# Editing a minibinder against a Bacteroidota transcription initiation protein

The target is a transcription initiation protein from Bacteroidota, or possibly one domain of it: MRKFALMFRMDSTSKDANPSKAQMEVYMGQWTKWINYISEKGQLAEGGNHFGPQGKVVRPHHIQEGFYEVNHEYVAGYIIVMGKDMLEAVALARECPILNGEGTSIEIREIVPPGNV

The starting minibinder is: GRNRPRLVAYSAQFMWLRFHIRRRIRAEESSSSSSSRTEERLEELLAAFEFFIEEAAKQLTPDFLRFFFRRYGEELAYLRRRLRRLLRRARRQ

This is the structural model for those sequences.
Amino acid sequence: MRKFALMFRMDSTSKDANPSKAQMEVYMGQWTKWINYISEKGQLAEGGNHFGPQGKVVRPHHIQEGFYEVNHEYVAGYIIVMGKDMLEAVALARECPILNGEGTSIEIREIVPPGNV
Amino acid sequence: GRNRPRLVAYSAQFMWLRFHIRRRIRAEESSSSSSSRTEERLEELLAAFEFFIEEAAKQLTPDFLRFFFRRYGEELAYLRRRLRRLLRRARRQ
């Protein structure tokens, strides 16, 4: 099984409506179901979660306050899943409740072991 | 642990909820005026926030709940304060 980072991107200027209490209840159930599905198959790896509210970007000659943001998008968090290949990682990610919103996305990158073999 | 998937799920749910709250705060702080829609939006969002807290308290074991609030408790308190402050301002206008 290979490891894949599922990185959750959000658009800070998204015009999605506020969640209601009822929508929050549905959303929380969907997340719990999705994570449990991955975990029960033995495909939820150690590590990964969401990031804290602070960030900095260190550059050669200055430090940018705040996390890295391009076109108003930023990575809010990640999980690590186990999969046979990228196709399976994509299939898992497509079911993530975060994709029900506009301005969200999941970038999938394989985590490759340190490399002399 | 045995309840790790639930902790992961609740952490991800907080990530999503935090996004909406911070976006609302930014929008209201950039606005030159408030309206009755502003009050309604803030009340709705605060209700969703409190529901999340209530559900986390019900569904996480005491040990995981302590871990969750040790990690996120300062941010949760901050977001609650900011929403309540904005709501009070909206009600005054």
């Amino acid at each position: 099984m290979r490891k894949f980072a599922l990185m959750f991107r959000m658009d800070s200027t998204s015009k999605d409506a506020n969640p209601s209490k009822a929508q929050m209840e549905v959303y929380m159930g969907q997340w719990t179901k999705w994570i449990n599905y991955i975990s029960e198959k033995g495909q939820l790896a150690e590590g990964g979660n969401h990031f804290g509210p602070q960030g900095k970007v260190v550059r050669p000659h200055h430090i940018q306050e705040g996390f890295y943001e391009v076109n108003h998008e930023y990575v809010a968090g990640y999980i690590i899943v186990m999969g046979k290949d990228m196709l399976e990682a994509v299939a898992l990610a497509r079911e993530c409740p975060i994709l029900n919103g506009e301005g969200t996305s999941i970038e999938i990158r394989e985590i490759v072991p340190p490399g002399n073999v | 642990g045995r309840n790790r998937p639930r902790l992961v799920a609740y952490s991800a749910q907080f990530m999503w909820l935090r996004f909406h709250i911070r976006r609302r705060i930014r929008a209201e702080e950039s606005s030159s005026s408030s309206s009755s829609r502003t009050e309604e939006r803030l009340e709705e969002l605060l209700a969703a926030f409190e529901f999340f807290i209530e559900e986390a308290a019900k569904q996480l074991t005491p040990d995981f709940l302590r871990f969750f609030f040790r990690r996120y408790g300062e941010e949760l308190a901050y977001l609650r304060r900011r929403l309540r402050r904005l709501l009070r301002r909206a009600r005054r206008q």

Every structure here is predicted, and every effect on binding is judged from those models rather than measured.

## 1. How does the starting binder respond to P5L/R23K/F52M?

The mutant is predicted to bind far worse. In the binder's first helix, L5 adds packing on target I35, and K23 keeps hydrogen bonds to target S14 but loses the one to D16. In the second helix, M52 gives up the phenylalanine's hold on target M24 and M28. That lost hydrophobic packing is a plausible cause, though the edits cannot be separated here.

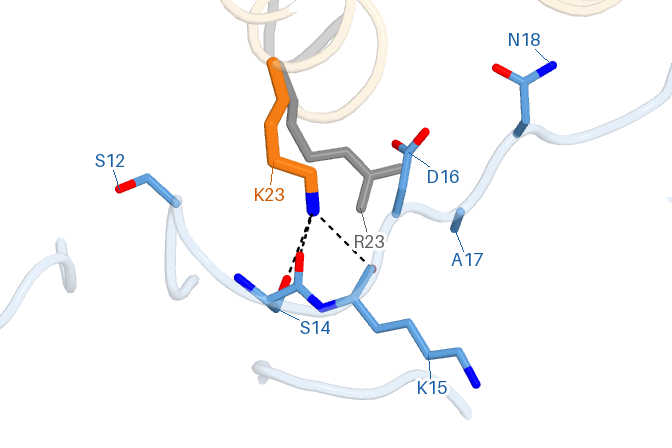
R23K near target S12, S14 and D16, with the old side chain gray, the new one orange and target residues blue. Throughout, dashed lines are the polar contacts of just the one model drawn; some don't hold up in repeat predictions, and the text doesn't count them.

## 2. What does W16V do in the first helix?

Predicted binding is about the same, so the starting design remains the incumbent. Tryptophan lies against target P19, M24 and Y27, while valine keeps Y27 and meets M10 and I98 instead. One set of hydrophobic neighbors seems to substitute for the other.

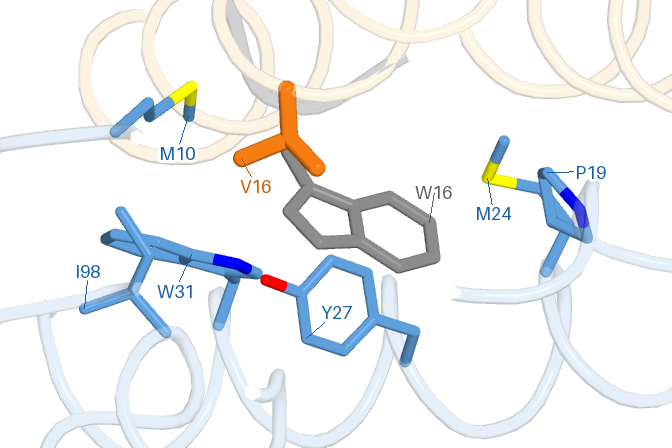
W16V among target M10, P19, M24, Y27 and I98.

## 3. What about E44Y in the second helix?

This edit is predicted to destabilize the complex severely. The glutamate only grazes target N18, P19 and S20. A bulky ring may fit poorly beside that loop, but the mutant cannot be placed reliably, so the cause is uncertain.

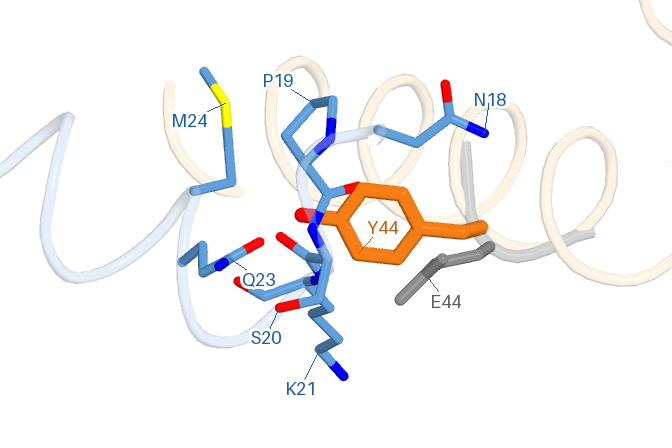
E44Y laid onto the earlier design's pose, near target N18, P19 and S20.

## 4. How does S11E/M15L/A48Q fare?

It is far inferior by the score, and no dependable arrangement emerges. In the incumbent, the backbone of S11 hydrogen-bonds to target H50, M15 nestles among target F8, M10, W31, H50 and A76, and A48 rests on target M24. Added charge, branching or bulk could each disturb these close fits.

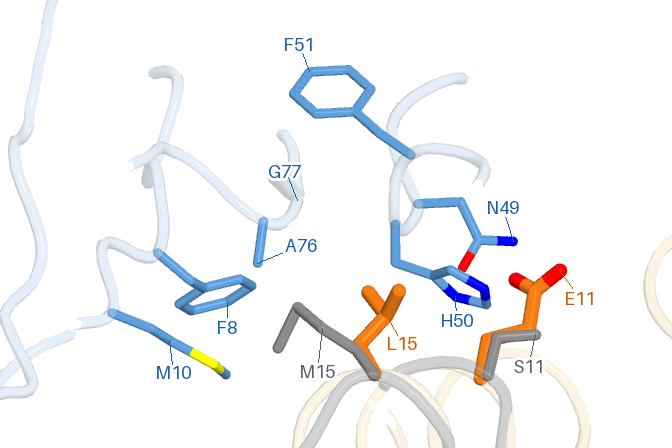
M15L and S11E laid onto the earlier design's pose, near target F8, M10 and H50.

## 5. What happens with W16F?

The predicted complex is about as stable as before, and the incumbent stays. Phenylalanine touches target P19, M24 and Y27, just as tryptophan does. Together with the valine result, this suggests that the site accepts hydrophobic side chains of quite different sizes.

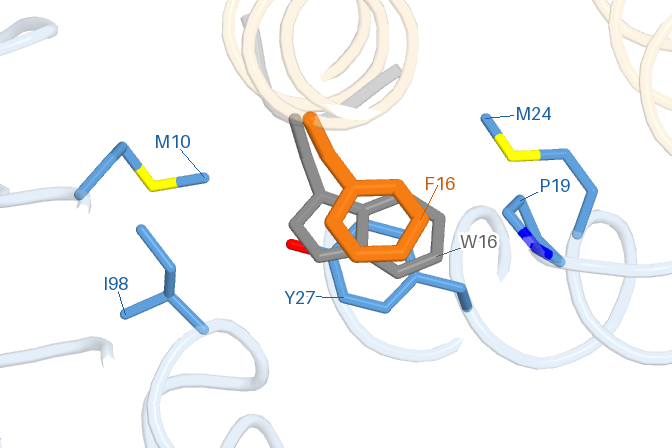
W16F beside target P19, M24 and Y27.

## 6. Does R41Y in the second helix change anything?

The mutant is level with the incumbent by the score and is not kept. Hydrogen bonds to target N18 disappear from both the backbone of binder residue 41 and binder R24, and the tyrosine merely brushes N18. These loop contacts appear to contribute little.

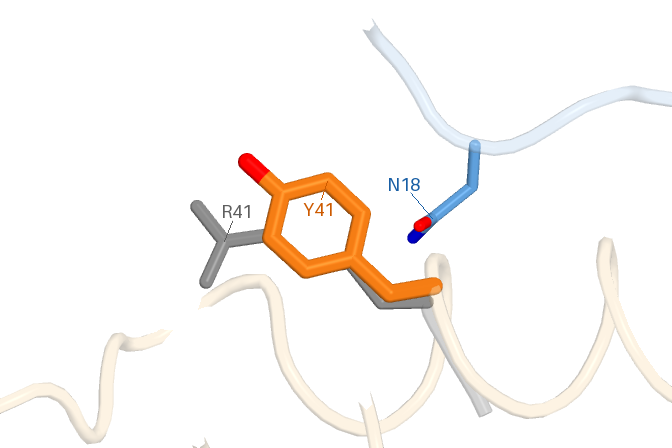
R41Y next to target N18.

## 7. What follows from A12F in the first helix?

The mutant is predicted to bind better and becomes the incumbent. Alanine touches only target W31. Phenylalanine also reaches F8, N49, H50, G77, Y78 and I79 on the target's strands. The ring probably fills a hollow between helix and sheet, burying nonpolar surface that a methyl group cannot cover.

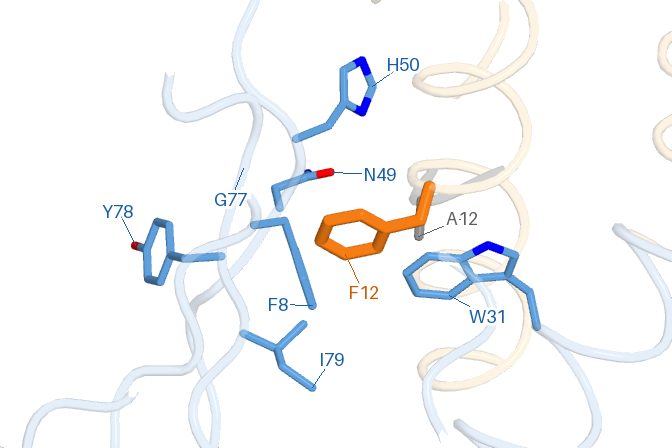
A12F among target F8, W31, N49, H50, Y78 and I79.

## 8. How does F19L, further along that helix, compare?

It is predicted to bind worse and is set aside. Phenylalanine spreads over target M10, D11 and S14, whereas leucine retains only M10. A flat ring seems to cover this junction of strand and loop better than a branched chain.

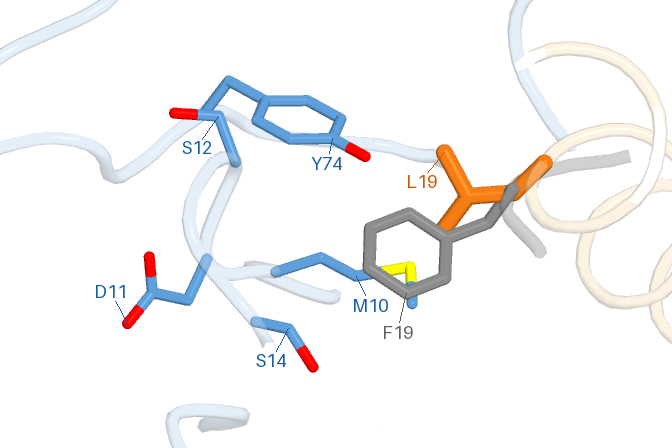
F19L near target M10, D11 and S14.

## 9. What comes of L17W/A48M/F51K?

Predicted binding is far worse, with no trustworthy placement of the mutant. Binder L17, A48 and F51 all converge on target M24, and that F51 also covers target K21, E25 and M28. Crowding this patch while replacing its ring with a charge could explain the loss, though no single edit can be blamed.

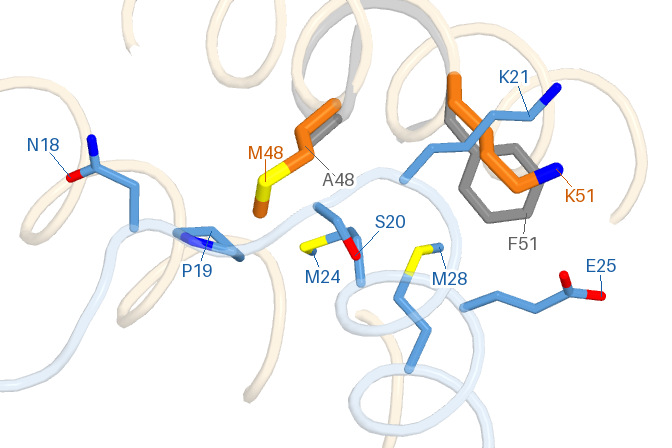
F51K and A48M laid onto the earlier design's pose, near target K21, M24 and M28.

## 10. And A48P/F51L/E75D?

This mutant is far inferior by the score, and its position on the target is uncertain. Proline at binder position 48 may distort the second helix, while leucine removes the ring covering target M24 and M28. E75, in the binder's third helix, scarcely reaches target P53, making that edit a less obvious suspect.

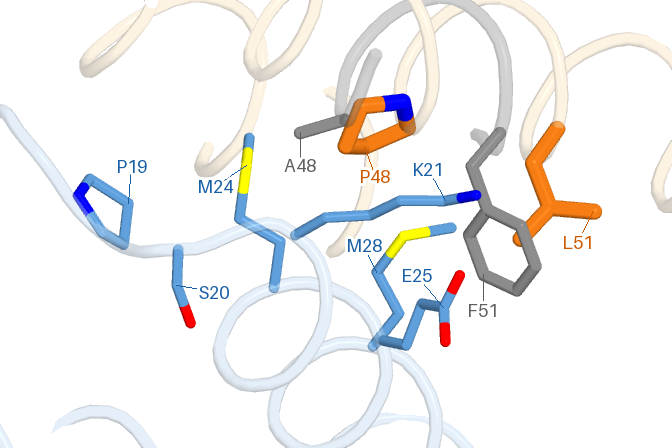
F51L and A48P near target K21, M24 and M28.

## 11. Where does F12L leave the design?

Predicted binding is essentially unchanged, and F12 stays. Leucine keeps target F8, W31 and I79 and adds I35, but loses N49, H50, G77 and Y78. Binder M15 also gains packing on target F8 and M10. Hydrophobic filling seems to matter more here than aromatic character.

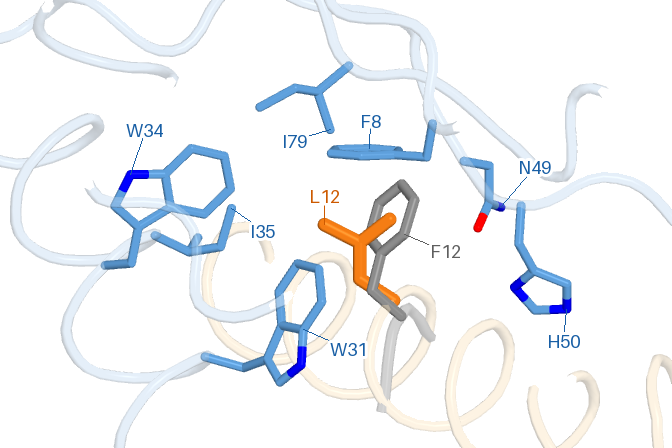
F12L among target F8, W31, I35 and I79.

## 12. What is the effect of Q13A in the first helix?

The edit is predicted to stabilize the complex and is carried forward. Glutamine hydrogen-bonds to target T32 and the backbone of M28, and packs on M28 and W31. Alanine keeps only the M28 packing, but binder A9 now meets target W31 and T32. The smaller, helix-favoring residue may let the helices settle together, outweighing the lost hydrogen bonds.

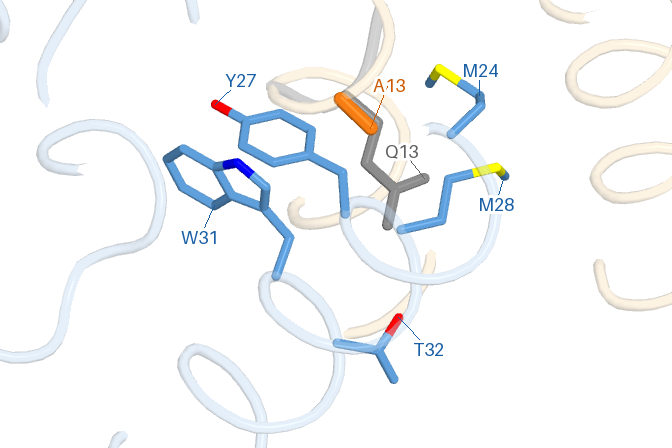
Q13A facing target M28, W31 and T32.

## 13. How does F12Y/R26I/A48D turn out?

The mutant is predicted to bind far worse, and its binding mode is unresolved. Tyrosine would bring a hydroxyl into the largely nonpolar hollow by target F8, W31 and I79, and aspartate a charge near target P19 and M24. Either could be costly. Binder R26 makes only glancing contact with target S12.

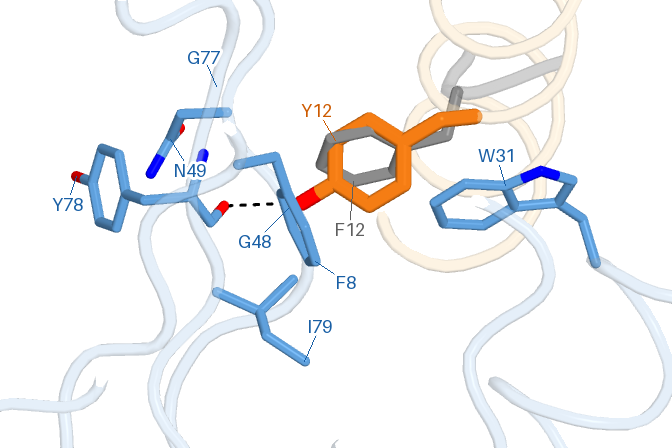
F12Y near target F8, W31, Y78 and I79.

## 14. What does R23K do alone?

It roughly ties with the incumbent by the score, so arginine stays. Arginine hydrogen-bonds to the backbone of target S14 and D16, while lysine bonds to S12 and S14. Either long, positive donor seems to suit this loop, which points toward P5L, F52M or the combination as the trouble in the first mutant.

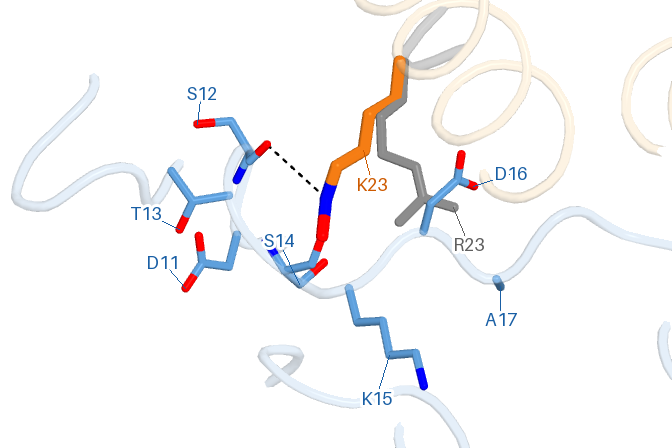
R23K beside target S12, S14 and D16.

## 15. How about A47W in the second helix?

It is predicted to destabilize the complex and is dropped. Both side chains only skim target K21, so the large ring gains no real packing. A distant salt bridge between binder R4 and target E46 disappears, but it also vanishes in mutants that fare no worse. The contacts leave this result unexplained.

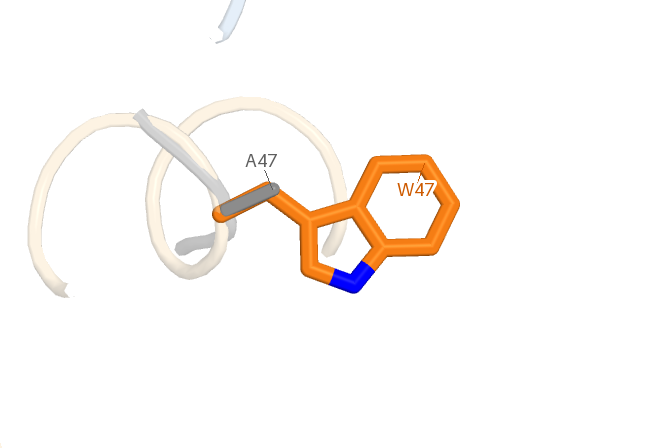
A47W, with no target residue close enough to be drawn.

## 16. What does W16V do with F12 and A13 in place?

Predicted binding again holds steady, and the incumbent is unchanged. Valine trades target P19 and M24 for M10 and I98 while keeping Y27. Binder F12 gains target I35 and Y78 but loses H50, suggesting a repacking with no net benefit.

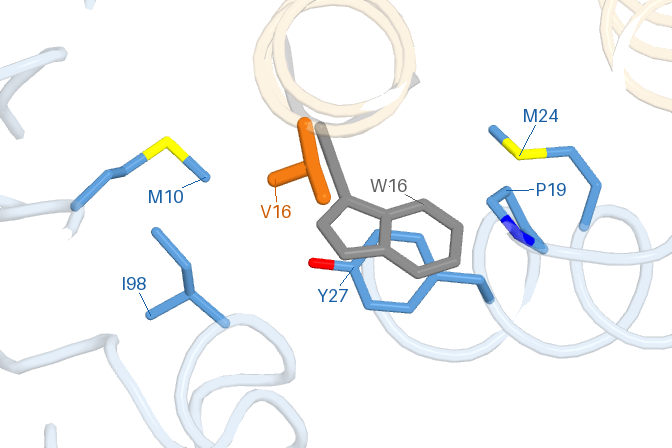
W16V near target M10, Y27 and I98.

## 17. What results from P5A/W16V/E44Q?

The mutant is superior by the score, and all three edits carry forward. A5 loses proline's packing on target S39, and V16 lies against target Y27 and I98. Q44 keeps glutamate's packing on target P19 and S20 and adds a hydrogen bond to the backbone of N18, which an amide can donate and a carboxylate cannot. Alanine may also steady the first helix. Since W16V alone makes little difference, the gain probably involves the other edits, but neither is isolated.

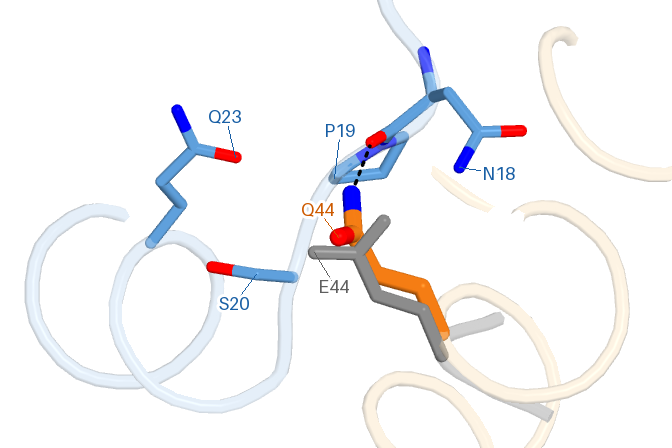
E44Q beside target N18, P19 and S20.

## 18. How does the incumbent take F19H?

It is predicted to bind about equally well, and F19 is retained. Histidine keeps packing on target M10 and Y74 and adds a hydrogen bond to Y74, but loses D11 and S12. Binder R18 and Y72 lose hydrogen bonds to target H50. Given the leucine result, a flat ring may be what counts here.

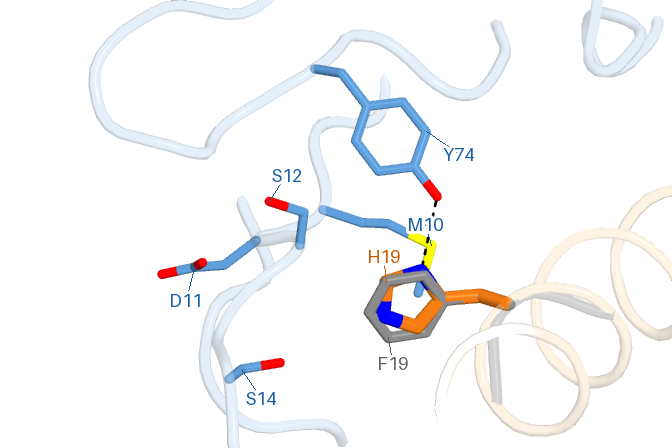
F19H near target M10, D11, S12 and Y74.

## 19. What happens with R23L/Q44F/A47Q?

Predicted binding is far worse. L23 packs on target S12 and S14, but its side chain cannot supply arginine's hydrogen bonds. F44 loses the bond to target N18 and hardly reaches P19, while Q47, like alanine, stays marginal to target K21. Removing donors along this loop is a likely cause, though the edits' shares are unknown.

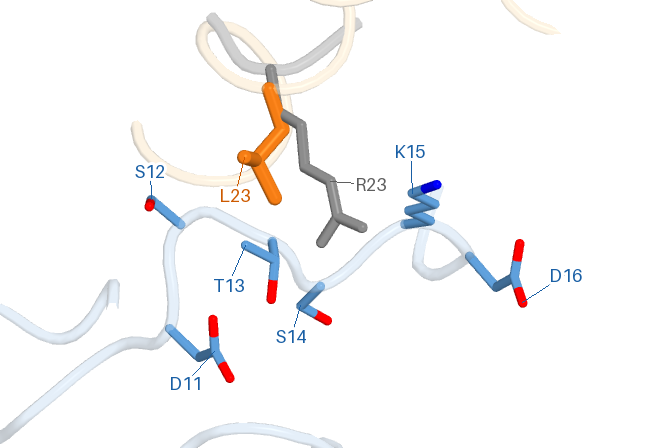
R23L beside target S12, S14 and D16.

## What the target wants from a binder

The best design is mutant 17, which carries P5A/A12F/Q13A/W16V/E44Q and is predicted to bind far better than the start, with a confidently modelled interface: GRNRARLVAYSFAFMVLRFHIRRRIRAEESSSSSSSRTEERLEQLLAAFEFFIEEAAKQLTPDFLRFFFRRYGEELAYLRRRLRRLLRRARRQ

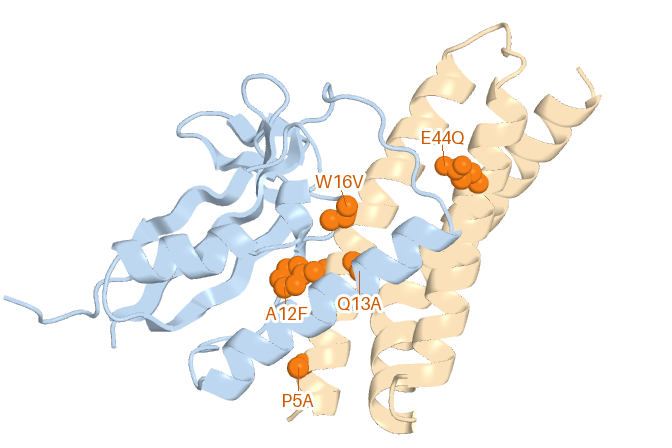
The whole final complex, with the target pale blue, the binder pale orange and side chains that differ from the start as orange spheres.

The predictions favor a first helix anchored by a large hydrophobic residue at position 12, phenylalanine or leucine, in the hollow lined by target F8, W31 and I79. Binder M15 packs alongside it. Position 13 does better with alanine than glutamine, position 16 accepts tryptophan, phenylalanine or valine, and position 19 prefers a ring against target M10.

In the second helix, binder F51 and F52 cover target M24 and M28, and A48 sits close to target S20. Keeping them is the cautious choice, although they change only alongside other edits. The target's loop from S12 to S20 appears to suit hydrogen-bond donors, with arginine or lysine at binder position 23 and, less certainly, glutamine at 44.

The predictions argue against tyrosine at binder position 44, tryptophan at 47 and leucine at 19. They also disfavor combinations that strip donors from the loop contacts or put bulk, charge or proline at position 48.